User: What is the target, and where does the binder sit?

Advisor: It is an HTH MarR-type domain-containing protein from Bacillales, part of a family of DNA-binding regulators. The site spans two helical stretches and nearby loops, mixing small and hydrophobic side chains with many charged ones.

User: The binder is a 66-residue minibinder. These are the sequences.

Target: MKRQEEESIPRLMGRTHRLFRHNVDLLIRDYDVYPGQPPLLLRLAREDGQSQKELASHMHVQPATLTVMIDRMAKHGLLERKADTRDQRVSRVFLTDKGRAAATGVREALERLEERSFARFSSEEREMFRELLLRIYAELEEHREQLGEEADR

Starting binder: SIKEMIEAIIFTGEVFRKNGLNISDLRDAVKYIALEYGYAFEDLEIDEDIIDAAYNLAKATYDSLQ

Modelled complex:
């Protein structure tokens, strides 16, 4: 309790985020889903049958890393590859029945965790918290851009 | 476990070779596998030296295959 009063806001934010991630990781395990996999799983639930090239582009993931992710998730029975019927060199990715059930379960678990995380907030407190986070994000994004421009020089 | 993570990372070298993947992208894939086992790089829950050693073993596996 006293240590939390002395802890810097950035450190507290980091610790809170890590705890949230740990809760997520415990919840998704019930669906044979592992850390890092939900973004791909949920994207395929919204639009099944995307090519690996399309997925890498939309997710901003290195193609080689996506190949590894797909391979490992396929071994867990969550998704499968199929050759495109018009161009067999194109690999398309589909959710299995297990994968679609997992996507539904993961999405619902994440929604419930968020609801629980903010259960003691009033509506006004939630909106203020969102606003304050967005202000911090904007400052950090601008700083990153400035550093990127300096590195490019 | 760390043992299982290291074995998965080493095997990734074979995956890279067999799929013709660009070896310059291996480290990003290694970081993804560590994440699967609950070891986020930015959280420093695992010694970076262990990750680097596993990466080197994966690269050696890649280099040894045709």
């Amino acid at each position: 309790m006293k240590r939390q009063e002395e802890e810097s806001i950035p450190r507290l934010m980091g610790r809170t985020h890590r705890l949230f991630r740990h809760n997520v990781d415990l919840l998704i395990r019930d669906y044979d889903v592992y850390p890092g996999q939900p973004p791909l799983l949920l994207r395929l639930a919204r639009e099944d049958g995307q090519s690996q090239k399309e997925l890498a582009s939309h997710m901003h993931v290195q193609p080689a890393t996506l190949t590894v992710m797909i391979d490992r998730m396929a071994k867990h029975g969550l998704l499968e590859r199929k050759a495109d019927t018009r161009d067999q060199r194109v690999s398309r990715v589909f959710l299995t029945d297990k994968g679609r059930a997992a996507a539904t379960g993961v999405r619902e678990a994440l929604e419930r965790l968020e609801e629980r995380s903010f259960a003691r907030f009033s509506s006004e407190e939630r909106e203020m918290f969102r606003e304050l986070l967005l202000r911090i994000y904007a400052e950090l994004e601008e700083h990153r851009e400035q550093l990127g421009e300096e590195a490019d020089r | 476990s760390i043992k299982e993570m290291i074995e998965a990372i080493i095997f990734t070298g074979e995956v890279f070779r067999k799929n013709g993947l660009n070896i310059s992208d291996l480290r990003d894939a290694v970081k993804y596998i560590a994440l699967e086992y609950g070891y986020a790089f930015e959280d420093l829950e695992i010694d970076e030296d262990i990750i680097d050693a596993a990466y080197n073993l994966a690269k050696a596996t890649y280099d040894s295959l045709q």

How do they fit together?

Advisor: All structures and outcomes here are model predictions, plausible but untested. The binder's V15 and F16 in helix 1, L21 in the following loop, and D25, D28 and Y32 in helix 2 cover the target's helix from A64 to M69. Further on, binder L35 rests on target P35, binder E36 forms a salt bridge with target R72, and binder D43 lies against target R18. Each mutant is built on the running best and compared with it.

User: What does F16L do in helix 1?

Advisor: The predicted effect is strongly negative. The phenylalanine lies against target A64 and V68, and with leucine the binder has no reliable placement. Leucine is also hydrophobic, but it probably cannot fill the same space as the broad ring. F16 stays.

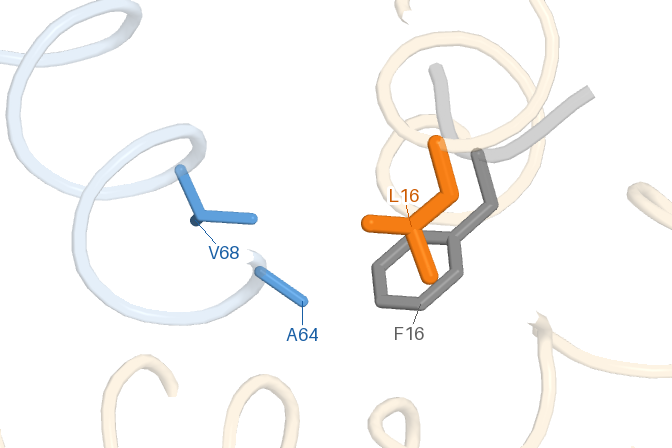
F16L beside target A64 and V68, with the old side chain gray, the new one orange and target residues blue. Only one of the repeated predictions is pictured each time, with dashes for its possible hydrogen bonds; the description keeps to bonds found in a majority of the models.

User: And T12Y, a turn earlier?

Advisor: The score is essentially unchanged. Threonine only grazes target V68, whereas tyrosine reaches V68, D71 and R72 and hydrogen-bonds to D71. The binder shifts, gaining contacts through its D28 and A29, but its L21 leaves target A64 and T67. Gains and losses may cancel, and T12 is kept.

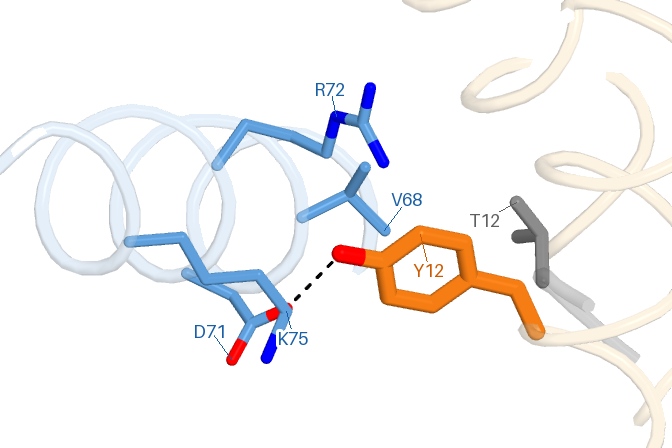
T12Y with target V68, D71, R72 and K75.

User: What about L21V+D25Y+Y32I?

Advisor: This mutant is far inferior by the score, and no dependable complex emerges. Beforehand, binder L21 covers target A64 and T67, and binder D25 touches A64. Binder Y32 spreads over target T65, V68 and M69 and hydrogen-bonds to Q37, which isoleucine's side chain cannot do. Shortening two hydrophobic side chains while adding bulk between them could spoil the fit, but no single replacement can be blamed.

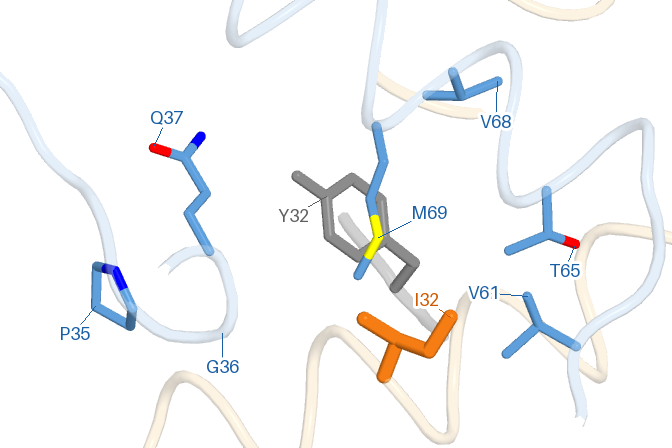
Y32I among target residues including Q37, T65, V68 and M69.

User: How does N19D+A29N fare?

Advisor: It is computed to be highly unfavorable, leaving the binder's position uncertain. Binder N19, in helix 1, just brushes target T67, and binder A29, in helix 2, brushes T65 and V68. Aspartate might be repelled by target D71, or asparagine might crowd the interface, but the pair cannot separate these ideas.

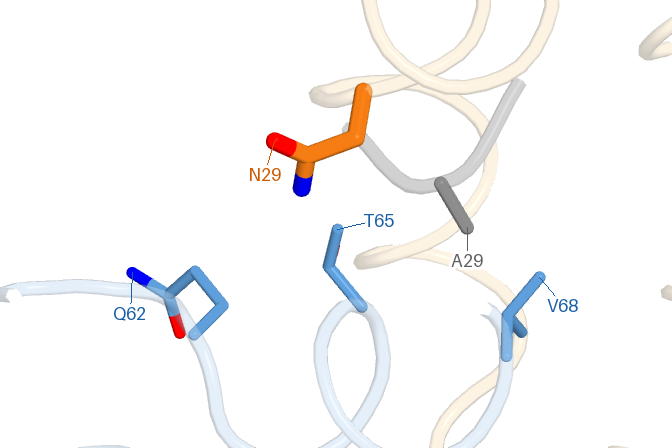
A29N laid onto the earlier design's pose, near target Q62, T65 and V68.

User: What happens with N19Q alone?

Advisor: The predicted effect is sharply negative, again without a trustworthy docking. Glutamine keeps the amide and adds just one carbon, and the asparagine's faint touch on target T67 does not explain such a loss. The starting design remains the running best.

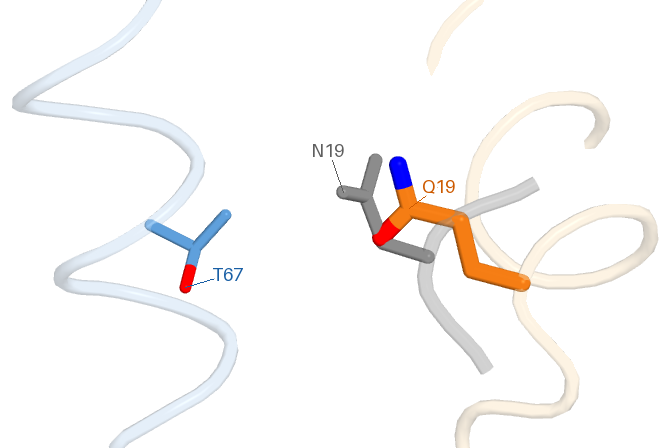
N19Q next to target T67.

User: What does E36L do in helix 2?

Advisor: It is computed to be favorable and becomes the running best. Glutamate's salt bridge to target R72, hydrogen bond to Q37 and contact with Y34 give way to leucine resting on target G36. Elsewhere, binder Y39 settles on target H17 and R21, and the backbone of binder A40 hydrogen-bonds to target H22, while binder D25 leaves target A64. The benefit plausibly comes from this reseating of helix 2 more than from hydrophobicity itself.

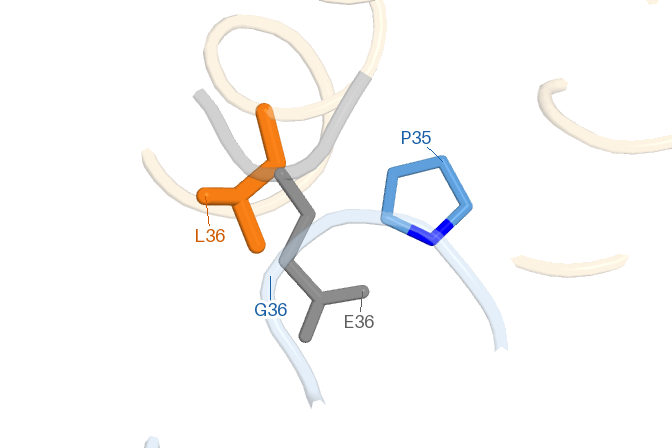
E36L by target P35 and G36, with the old binder laid onto the new pose.

User: And D49E, in helix 3?

Advisor: The predicted effect is neutral. Neither side chain makes lasting contact with the target, and the charge is the same, so little is at stake. D49 is retained.

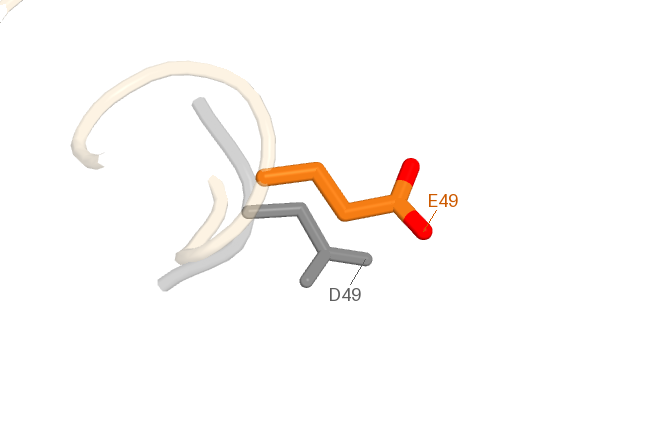
D49E, with no target residue near enough to draw.

User: What about D28S in helix 2?

Advisor: It scores about level with the running best. The aspartate has no persistent partner in this design, while serine hydrogen-bonds to target Q62. Such a bond may merely replace one to water, and the replacement is not adopted.

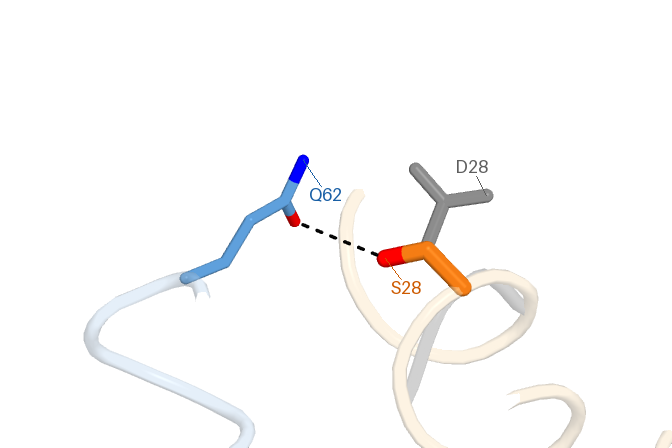
D28S beside target Q62.

User: How does V15N+Y37F turn out?

Advisor: The predicted effect is heavily negative. In helix 1, valine fits against target T67, V68 and D71; asparagine loses T67 but hydrogen-bonds to D71. In helix 2, phenylalanine keeps the tyrosine's contact with target P35 but lacks the hydroxyl to bond with R72. Added contacts from binder F11 and D28 do not compensate. Either a polar group against target V68 or the missing bond could be responsible.

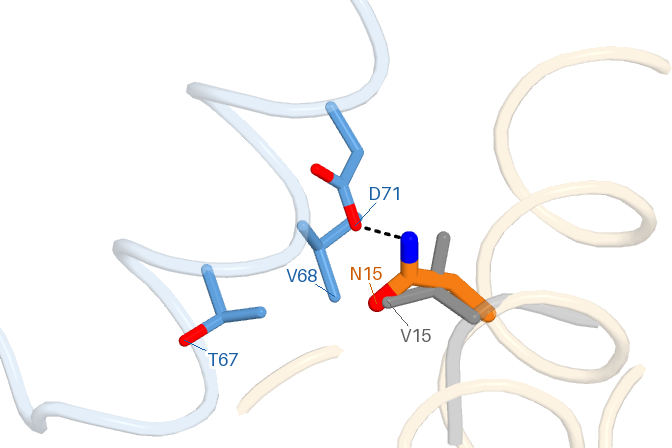
V15N against target T67, V68 and D71.

User: What about L21P+F41L, both in loops?

Advisor: The pair is computed to be very unfavorable, with no credible binding arrangement. Binder L21 normally covers target A64 and T67, whereas binder F41 hardly reaches target R18. That makes proline, which is shorter and constrains the backbone, the likelier cause, though it is not tested alone.

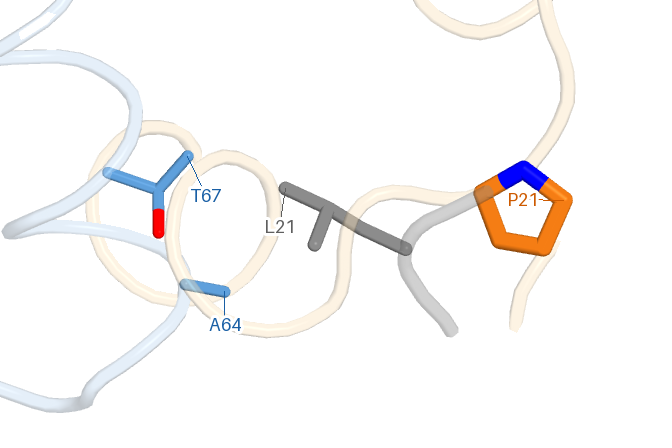
L21P laid onto the earlier design's pose, by target A64 and T67.

User: What does N19K+A29T+E42L do?

Advisor: This mutant is superior by the score and takes over as the running best. Binder N19, which by now hydrogen-bonds to target D71, becomes a lysine that forms a salt bridge with it, despite the like charge of target R81 nearby. Threonine keeps alanine's contact with target T65, adds a hydrogen bond to it and reaches V68. In the loop after helix 2, glutamate scarcely meets target R18 and L19, while leucine nestles against L19 and H22.

Binder V15 loses target T67, and binder Y32 loses target M69. Each replacement suits its neighbors chemically, but the credit belongs to the set.

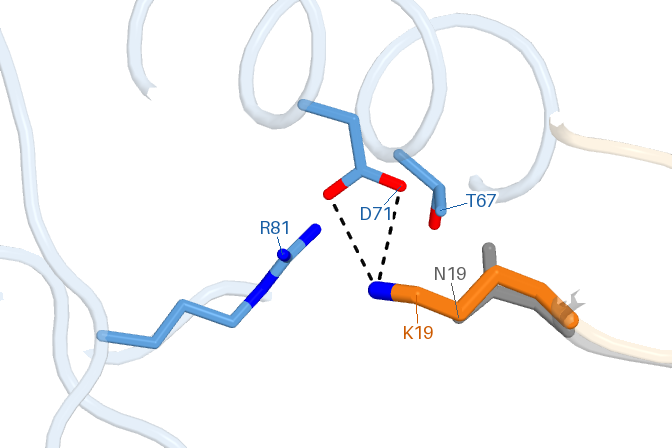
N19K with target T67, D71 and R81.

User: And E4D+L36E?

Advisor: The predicted effect is positive, giving a new running best. In helix 1, the shorter aspartate stays on target Y34 but gives up a salt bridge to target R29. The restored binder E36 rests on target P35 as well as G36, and now pairs with target R21 instead of its original partner, R72. Binder A8, Y32 and Y37 also gain contacts with target R72, M69 and Y34, respectively.

Glutamate's worth here seems to depend on how helix 2 is seated, which would reconcile this with E36L. E4D may also contribute.

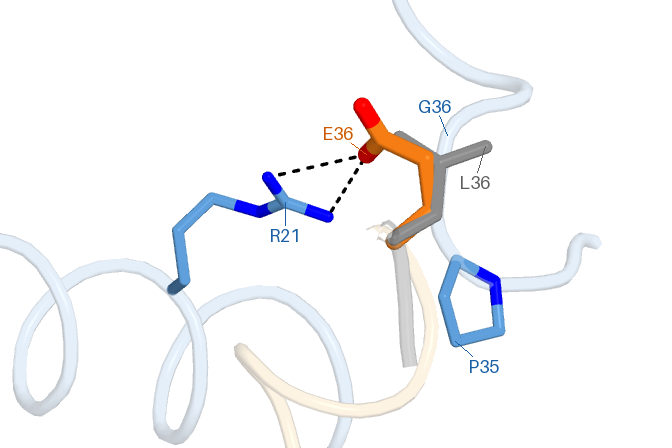
L36E with target R21, P35 and G36.

User: What about A8L+F11L in helix 1?

Advisor: It is computed to be unfavorable. At position 8, leucine touches target R72 just as alanine does. At position 11, phenylalanine spans target D71, R72 and K75, but leucine reaches only R72. Binder Y37 also slips off target Y34. The ring's wider coverage probably matters, although extra bulk at 8 could share the blame.

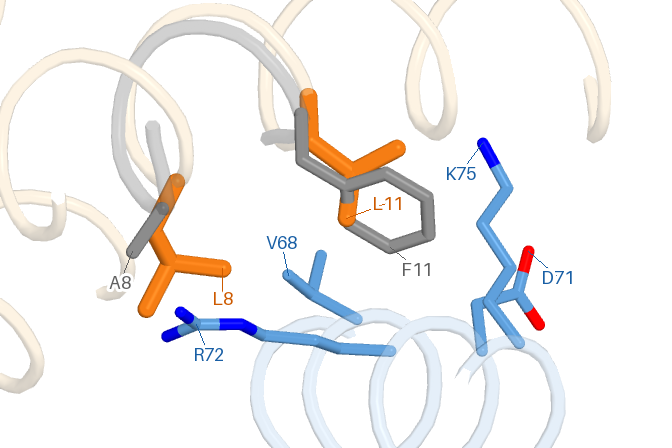
F11L and A8L near target V68, D71, R72 and K75.

User: How does T12E+L21Q+E36D do?

Advisor: It is markedly inferior by the score, and the model finds no convincing placement. T12E puts a charge where threonine now lies on target V68. L21Q makes the cover over target A64 and T67 polar. E36D shortens the side chain that reaches target R21. Any of these could hurt, and the running best stands.

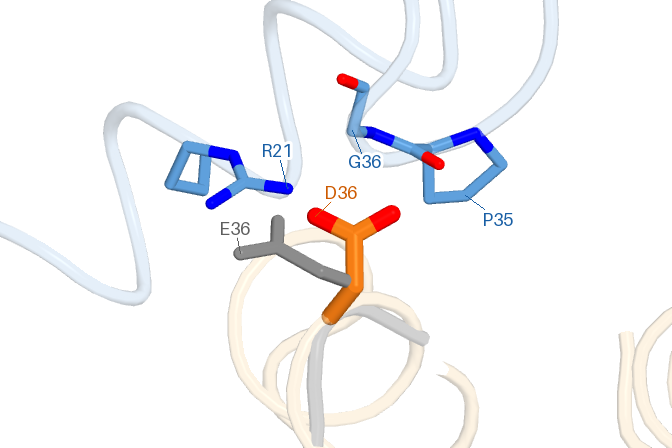
E36D laid onto the earlier design's pose, near target R21, P35 and G36.

User: What about D28T+Y37Q?

Advisor: The computed result is much the same as before. Threonine touches target Q62, as the aspartate now does. Glutamine loses the tyrosine's contact with target Y34 but preserves that with P35 and the hydrogen bond to R72. Binder T29 and Y39 gain hydrogen bonds involving backbone atoms, while binder A8 leaves target R72. The pair is not kept, but it suggests that position 37 can do without a ring if it still bonds to R72.

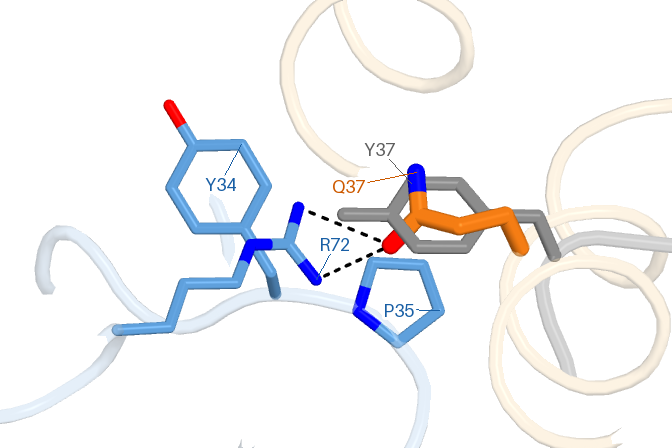
Y37Q with target Y34, P35 and R72.

User: And D28Y+A40Y?

Advisor: The predicted effect is negligible. Tyrosine at 28 simply takes over the contact with target Q62. Tyrosine at 40 retains the backbone hydrogen bond to target H22, reaches L26 and R29, and hydrogen-bonds to R29. The backbones of binder G38 and Y39 bond to target R18 and H22, while binder Y37 loses target Y34. The contacts do not explain why the larger interface brings no gain, and neither replacement is carried forward.

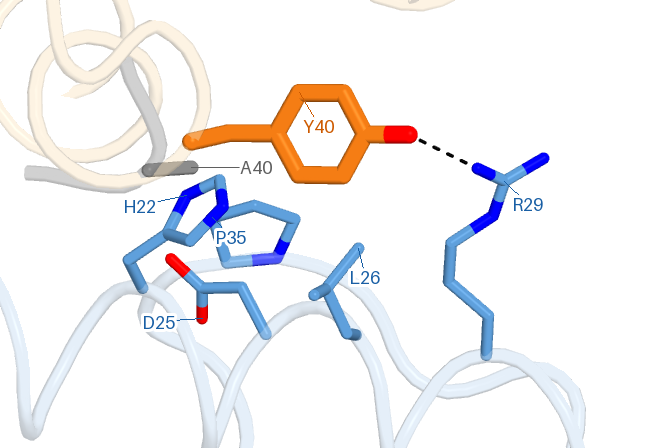
A40Y among target H22, D25, L26, R29 and P35.

User: Which design is best overall?

Advisor: The one reached with E4D+L36E. It differs from the start by E4D+N19K+A29T+E42L, is far superior by the score, and has a confidently predicted interface.

Final binder: SIKDMIEAIIFTGEVFRKKGLNISDLRDTVKYIALEYGYAFLDLEIDEDIIDAAYNLAKATYDSLQ

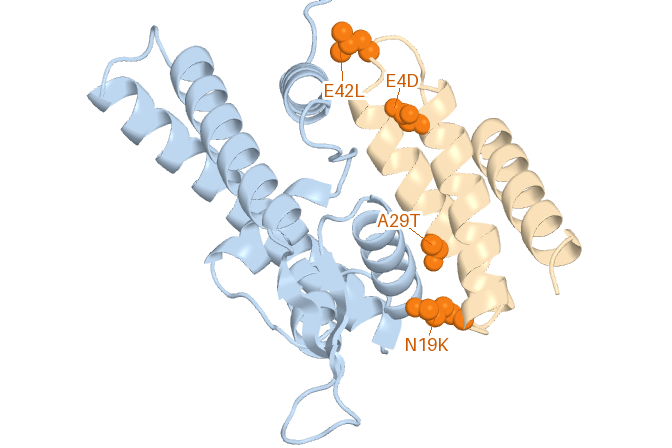
The final complex, with the target pale blue, the binder pale orange and side chains that differ from the start as orange spheres.

User: So what does this target want from a binder?

Advisor: The predictions favor hydrophobic cover over the target's helix around A64 and V68. Binder F16 has the most direct support, while V15, L21, Y32 and the ring of F11 are backed by combined replacements.

Around that patch, they favor matched partners: binder lysine at 19 for target D71, threonine at 29 for target T65, glutamate at 36 for target R21 in this pose, and a hydrogen-bonding side chain at 37 for target R72. Binder Y39, the A40 backbone and a leucine at 42 extend the interface along target H17 to H22. Binder position 28 tolerates varied side chains, and 49 lies outside the interface.

The predictions argue against shrinking the binder's aromatic residues at 11 and 16, making 15 or 21 polar, or putting proline at 21. Glutamine at 19 also fares badly in the starting design. Extra contacts alone are no guarantee of better predicted binding.